# Swapping residues in a minibinder against a Gimesia protein

The target is a carboxypeptidase regulatory-like domain-containing protein from Gimesia, possibly just one domain of it.

Target sequence: MTDWYHRRFGNRLLSELCLLMTACCLSSCSSQEAGPTLVPVSGMVRVNGEPLPKVGISFRPDAEQGNTAPYQPGGAADDTGKYELIAAAKNGAPPGWYKVVVFPYTPPPGSGAPKVKLPTFDKKYSDPATTELRIEVKADAPPGAYDLELK

Starting binder: SEERREEMKKKFRKKLKSYAKYLKKTKEQSIENFDVYYFQARKSFKKVLDAETLEELYKQVKKEIFQ

Predicted complex (target, then binder):
Amino acid sequence: MTDWYHRRFGNRLLSELCLLMTACCLSSCSSQEAGPTLVPVSGMVRVNGEPLPKVGISFRPDAEQGNTAPYQPGGAADDTGKYELIAAAKNGAPPGWYKVVVFPYTPPPGSGAPKVKLPTFDKKYSDPATTELRIEVKADAPPGAYDLELK
Amino acid sequence: SEERREEMKKKFRKKLKSYAKYLKKTKEQSIENFDVYYFQARKSFKKVLDAETLEELYKQVKKEIFQ
């Protein structure tokens, strides 16, 4: 009688169940926020001044700079190094500061030999904890405001 | 046409799943590489499929393979 009580229903189990229920509710409430106005974002990606084609791009909201946007805008550079951001199936990104991460492109098997050897870049740009790329998304940005220069 | 649209949806889903299974087999940055591939591959399908459909298929495959 007493042994099953100590094994199964300690204060920690009840606390853990309550925490799980609360976490689910918070996540659902956060996902119900109305979408902010999106600012069109496009630019060029370069490494050491050379175009960096095909790479993936992710804008990570910088909460330390007050950006609490519920989206992580993303895109991919074309063969010329030009990219456009998409958030929740719409072009653009919410205004605010972002840490920018860049990921190399890995072609699918059977797509043939790569037509052009793609430039490499420092792995620090692929990690939100180490990337030095910072961009403020805002309306009426000047030309080139969203260009990404990797070193 | 609806028939062409449904054919393109199946083709895109199959393309995404094939690559996702390949990435999972190699086990190197699979989710990030899948995201990059999606953003590249969707460019050619936008002529027939709208952006919401493309994103829905992407999310479905991502959840199915990398869950």

All structures and outcomes here are computational predictions about the binding interface, not measurements.

## Trial 1

The binder takes Y19W, Y37L, F39Y and E52V. In helix 1, Y19 hydrogen-bonds to the target's T106 backbone and rests against P108 and P109. In helix 2, Y37 touches target P108, while F39 covers target G74, G75, A76 and I86. E52, in helix 3, only grazes target A89.

With these swaps, the binder is predicted to grip the target far worse. No reliable pose emerges, so the cause is uncertain, though replacing both tyrosines may disturb their fit against the target's prolines.

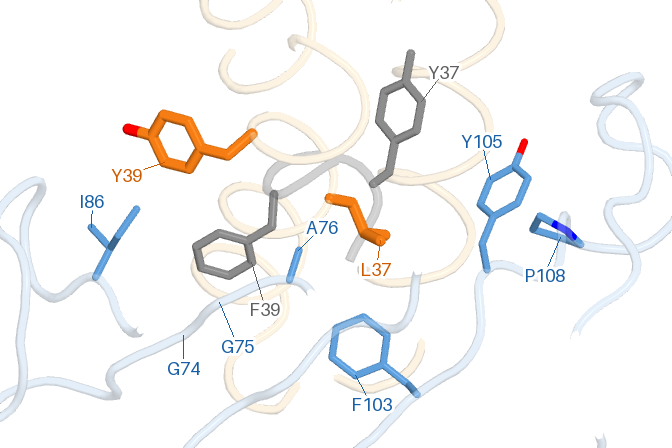
F39Y and Y37L near target G74, G75, A76, I86 and P108, with old side chains gray, new ones orange and target residues blue. Here and below, any dashes link polar atoms that lie close in one sampled model; the discussion ignores those that don't recur across predictions.

## Trial 2

Y19W and F39Y return, now with V36M. Binder V36 sits in helix 2 against target G56 and Y105.

As for this trio, the binder ends up with weaker predicted binding. Its placement is uncertain. Methionine may be too long for the valine's spot, but either aromatic swap could also be responsible.

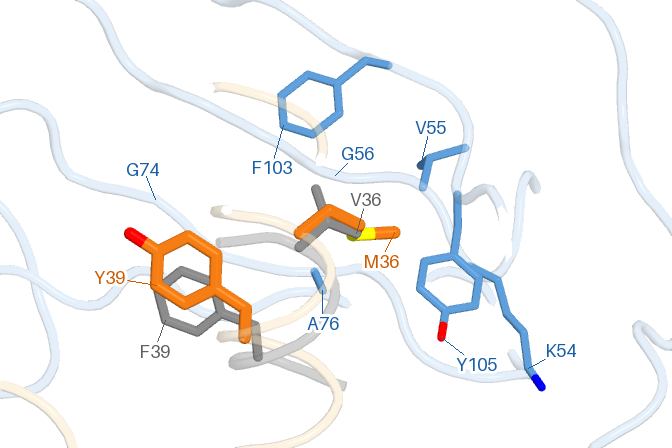
V36M and F39Y near target G56, G74, A76 and Y105.

## Trial 3

The swaps are V36I, F39Q, K43R and E52M. Besides the valine, phenylalanine and glutamate described above, they affect helix 2's K43, which hydrogen-bonds to the target's A76 backbone.

By the model's reckoning, this variant is a far weaker binder than the running best. It has no trustworthy pose. A polar glutamine may suit the nonpolar surface around target I86 poorly, though nothing isolates that swap.

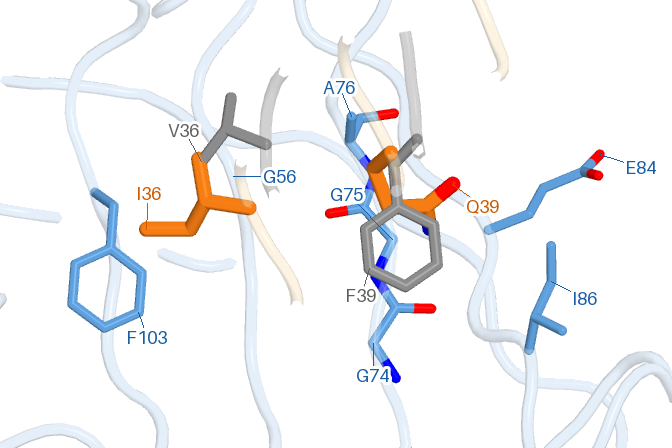
V36I and F39Q, overlaid on the earlier design's pose, near target G56, G74, A76 and I86.

## Trial 4

This trial combines Y22W, F39A, L54M and I65V. Binder Y22, in helix 1, leans on target P109, and F39 covers the target's G74–A76 stretch and I86. Helix 3's L54 and I65 make no consistent target contact.

The variant should bind much less tightly than the running best, according to the prediction. Without a dependable pose, effects on the interface can't be separated from effects on the binder's own packing.

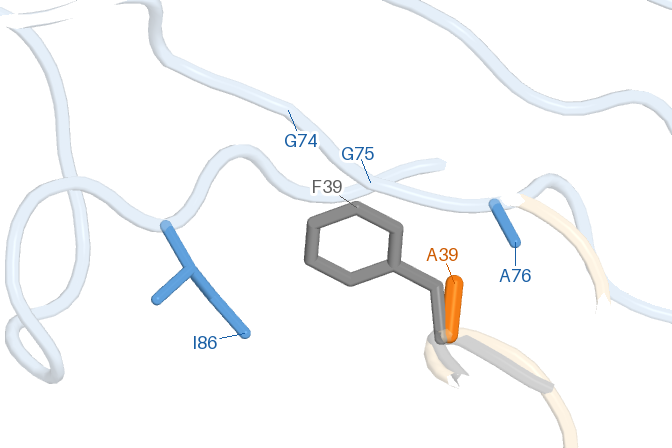
F39A, overlaid on the earlier design's pose, near target G74, G75, A76 and I86.

## Trial 5

Here the swaps are E32M, Y37R, E52G and E55V. Binder E32, in helix 2, touches target F103, Y37 meets P108, and E52 brushes A89. Helix 3's E55 lies against target A88 and A89 and hydrogen-bonds to the A89 backbone.

With these changes, the modelled grip is far worse. The pose is unresolved. Plausible costs include a helix-weakening glycine and the loss of E55's hydrogen bond, which a valine side chain cannot supply.

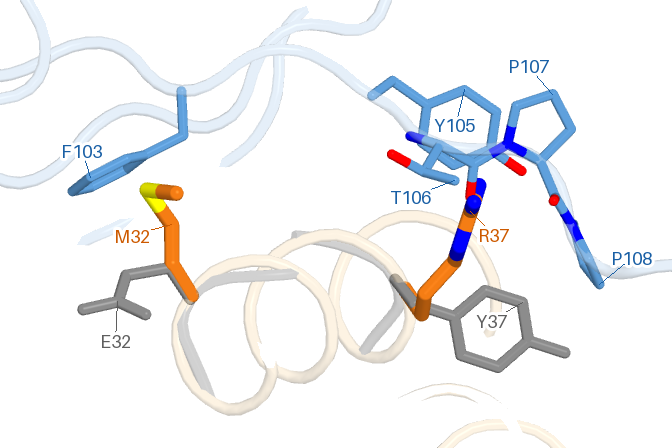
E32M and Y37R, overlaid on the earlier design's pose, near target F103, Y105 and P108.

## Trial 6

Y19F, Q40Y and K43R all change hydrogen-bonding residues: Y19 bonds to the target backbone at T106, and K43 at A76. Helix 2's Q40 bonds to the backbone of target K54 and A77 and touches K54, A76 and Y105.

As for this set, predicted binding ends up far worse. No convincing pose results. Removing Y19's hydroxyl and replacing Q40's amide with a bulky ring could each disrupt those bonds.

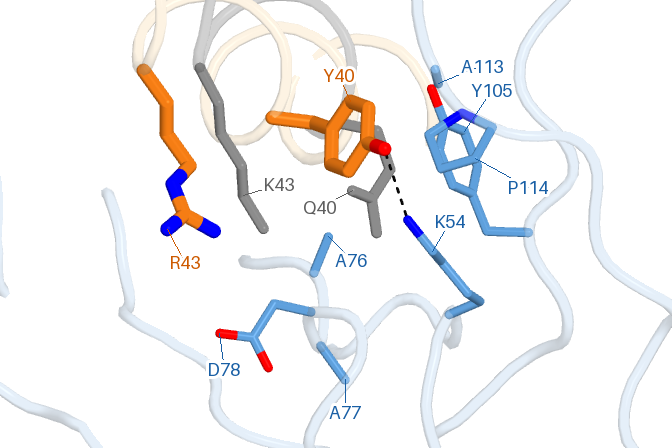
Q40Y and K43R near target K54, A76, A77 and Y105.

## Trial 7

The binder takes R13E in helix 1, K27G in the following loop and K63R in helix 3. None of the old residues holds a steady contact with the target.

By the model's reckoning, this is a weaker binder than the running best. Its pose is unsettled, and the contacts offer no explanation. Altered charge or loop flexibility might matter.

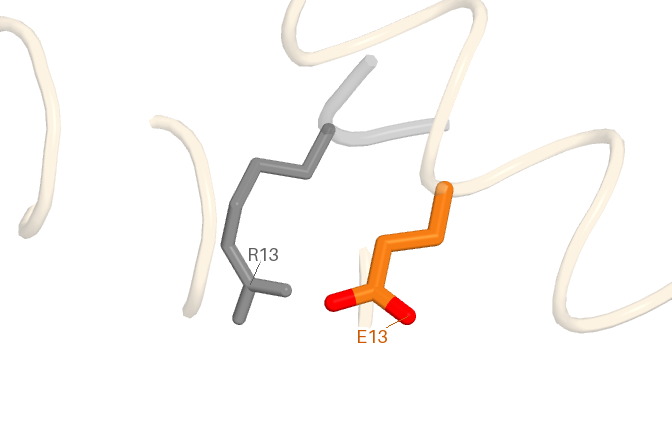
R13E, with no target residue close enough to draw.

## Trial 8

Q29P is tried alone. Binder Q29 lies in the loop before helix 2, with no lasting target contact.

The Q29P variant is expected to bind far less tightly than the running best. It cannot be placed reliably. Proline restricts the backbone, which may be awkward in this particular sequence, but the contacts don't show why.

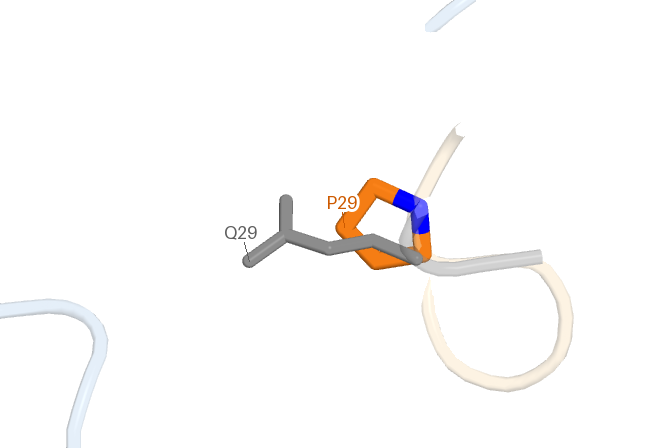
Q29P, with no target residue near enough to show.

## Trial 9

Y22V, F39L and E55L put aliphatic side chains at three binder sites. The old residues meet target P109, the G74–A76 and I86 patch, and A88 and A89, respectively.

With these swaps, the binder is predicted to hold the target worse. The pose again stays uncertain. Losing the ring beside target P109 or the hydrogen bond to A89 could contribute.

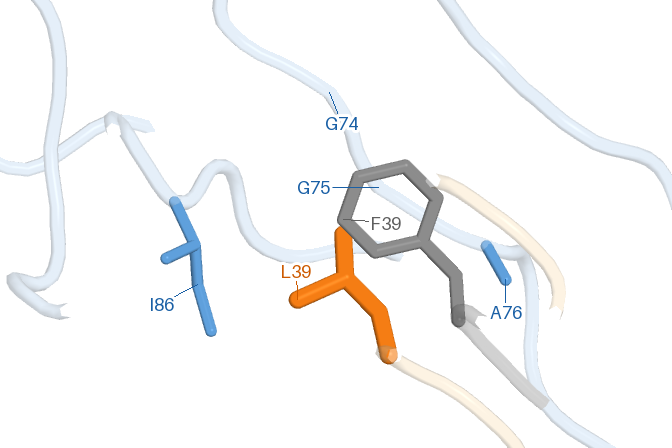
F39L near target G74, G75, A76 and I86.

## Trial 10

K59Q removes a positive charge from helix 3, at a position with no regular target contact.

As for K59Q, the binder ends up binding worse in the prediction. There is no credible pose, and no lost contact accounts for the result.

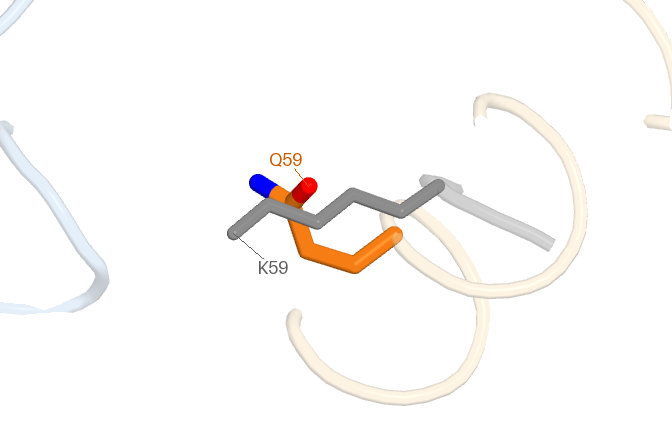
K59Q, with no target residue within drawing range.

## Trial 11

V36I, on its own, adds one carbon to the binder side chain that meets target G56 and Y105.

By the model's reckoning, the V36I variant is a weaker binder than the running best, still the starting design. Its placement is doubtful, but the result suggests little spare room here, consistent with the earlier variants carrying methionine or isoleucine.

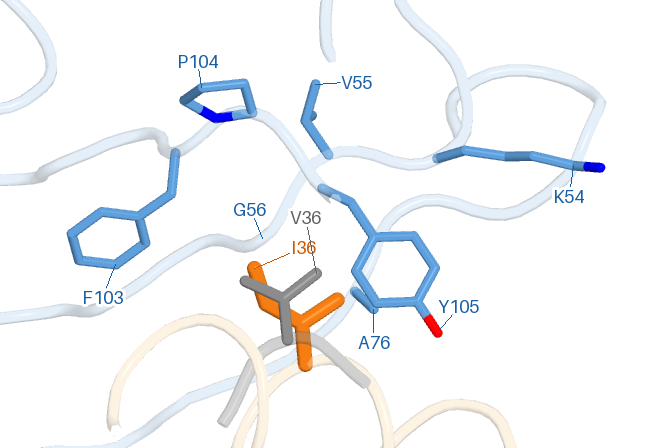
V36I near target G56, F103 and Y105.

## Trial 12

R42V replaces a long, charged side chain in helix 2 with a short, nonpolar one. Binder R42 lies against target I86.

The R42V variant should bind more tightly than the running best, as modelled, and is carried forward. The pose shifts, and V42 touches target A89. Binder Y22 gains contact with target T106, while binder N33 meets Y105 and hydrogen-bonds to the P104 backbone. Binder Q40 loses its bonds to target K54 and A77 and its contact with Y105.

This lone swap earns the credit. Valine probably suits the nonpolar surface around target I86 and A89 better, letting the binder settle differently.

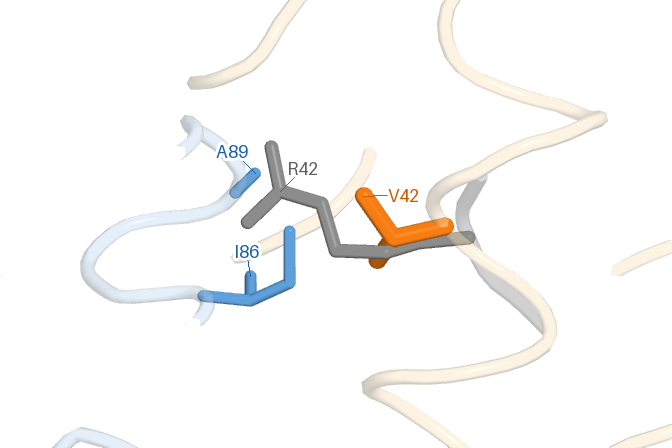
R42V near target I86 and A89, with the earlier binder overlaid on the variant's pose.

## Trial 13

Y19F, E32L, K59Q and K63M go onto the R42V design. Here binder Y19 bonds to the target's T106 backbone and touches P108, and E32 touches F103. Neither lysine has a steady target contact.

With these swaps, the predicted grip is far worse. F19 touches target P108 and P109 but loses the hydrogen bond, and L32 still meets F103. Binder L23 gains contact with target T106, but Q40 loses a bond to the A76 backbone and E55 loses contact with A89. The missing hydrogen bonds are plausible causes, although K59Q also hurt by itself earlier.

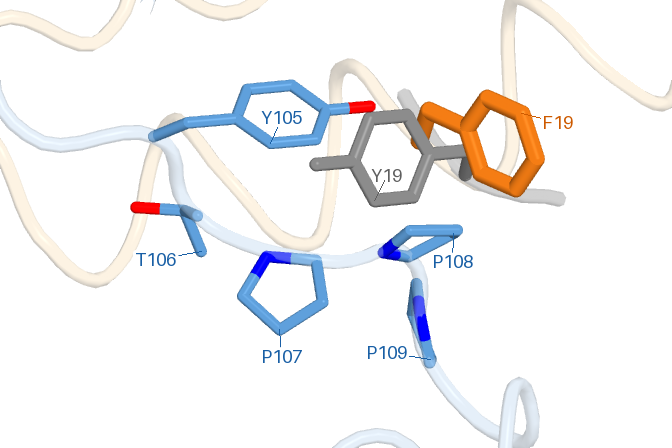
Y19F near target T106, P108 and P109.

## Trial 14

The swaps are Y22W, Q29P and E32D. In the running best, binder Y22 rests on target T106 and P109, while Q29 and E32 both touch F103.

As for this combination, predicted binding ends up better, and all three swaps are kept. W22 retains both contacts. D32 still touches target F103 and adds a salt bridge to R60, while P29 has no steady contact and binder E55 loses target A89.

The shorter acid may position its charge better for R60, though no swap is isolated. Q29P hurt alone and Y22W belonged to a losing set, so their effects may depend on R42V or the accompanying swaps.

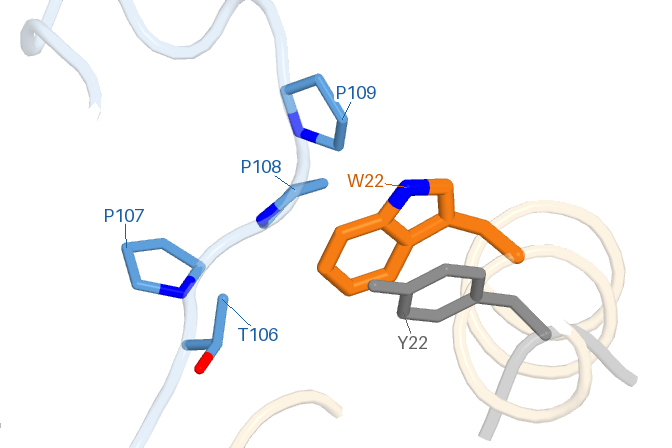
Y22W near target T106, P107, P108 and P109.

## Trial 15

N33Q, D35A, F39A and K46R all fall in helix 2. Binder N33 bonds to the backbone of target P104 and T106 and touches Y105, while D35 has no consistent contact. F39 covers target G74, G75 and I86, and K46 hydrogen-bonds to N91.

By the model's reckoning, this variant is a stronger binder than the running best, and it takes over. Q33 keeps the bond to target P104 and trades T106 and Y105 for F103. A35 meets target Q72, A39 retains G74 and I86, and R46 bonds to both N91 and the A89 backbone. Binder D32 now touches target S58 and hydrogen-bonds to S58 and Q72, while V36 loses target A76.

The two alanines may let the helix sit closer, and removing D35's charge may help neighboring D32. Credit belongs to the group, especially since F39A also appeared in a losing set.

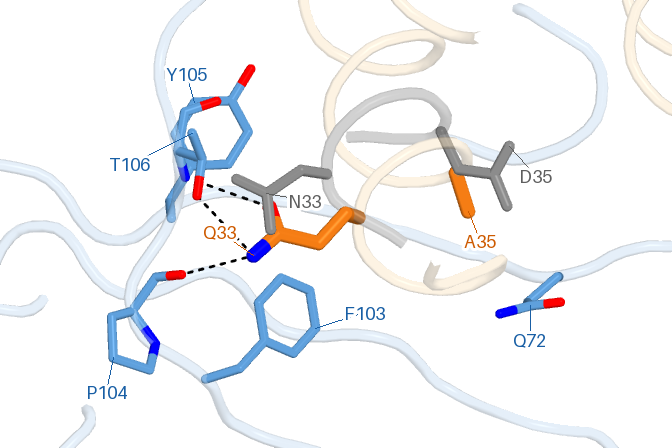
N33Q and D35A near target Q72, F103, P104, Y105 and T106.

## Trial 16

This trial makes W22S, K43L and E55Y. Binder W22 lies against target T106 and P109, K43 against I86, and E55 against Y71 and A88.

The variant is expected to bind less tightly than the running best. S22 keeps only target P109, while L43 and Y55 retain their predecessors' partners. Binder Y38 and A51 gain contact with target A89, and Y38 bonds to its backbone, but R46 loses its own bond there. That loss and the much smaller side chain at 22 may outweigh the gains.

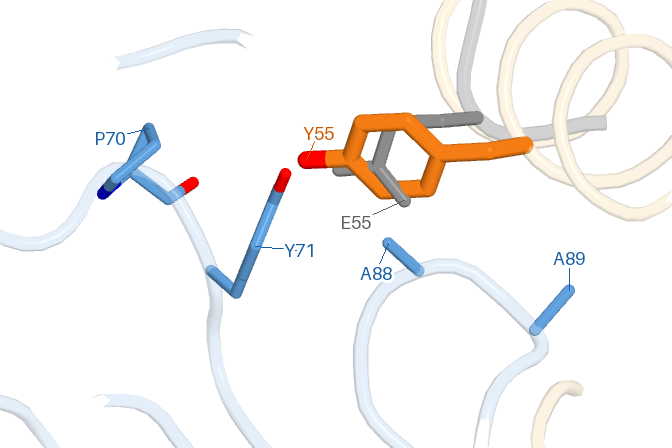
E55Y near target P70, Y71, A88 and A89.

## What this target wants

The best design comes from trial 15 and carries Y22W, Q29P, E32D, N33Q, D35A, F39A, R42V and K46R. Its modelled interface is confident, and it is predicted to bind far better than the start.

Final binder: SEERREEMKKKFRKKLKSYAKWLKKTKEPSIDQFAVYYAQAVKSFRKVLDAETLEELYKQVKKEIFQ

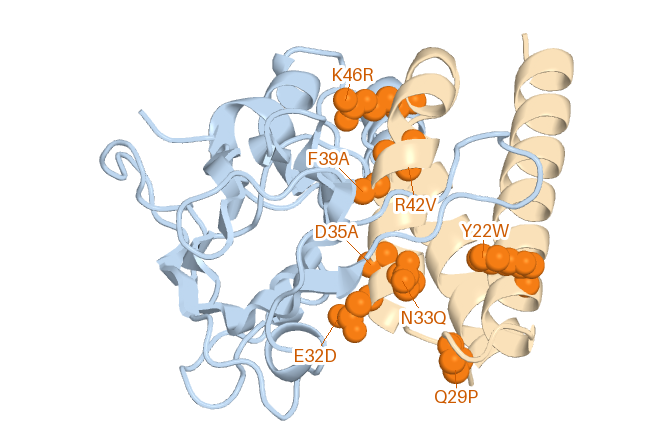
The whole final complex, with the target pale blue, the binder pale orange and side chains that differ from the start as orange spheres.

The predictions favor aromatics along the target's T106–P109 loop: binder Y19 with its hydrogen bond, a large ring at 22, and Y37 against P108.

Helix 2 carries most of the interface. There they favor aspartate at 32 for target R60, S58 and Q72, an amide at 33 for the P104 backbone, and arginine at 46 for A89 and N91. Compact nonpolar residues suit the positions between: valine at 36 and 42 and, in this final setting, alanine at 35 and 39. Binder Q40 and K43 add contact with target A76, Y105 and I86, while helix 3's A51, L54 and E55 meet target Y71 and the A88–K90 loop.

The predictions argue against enlarging V36, restoring arginine at 42 or making K59Q. On grouped evidence only, they also discourage removing Y19's hydroxyl, shrinking residue 22 or replacing E55. Only R42V helps in isolation, so the other retained swaps are best treated as combinations.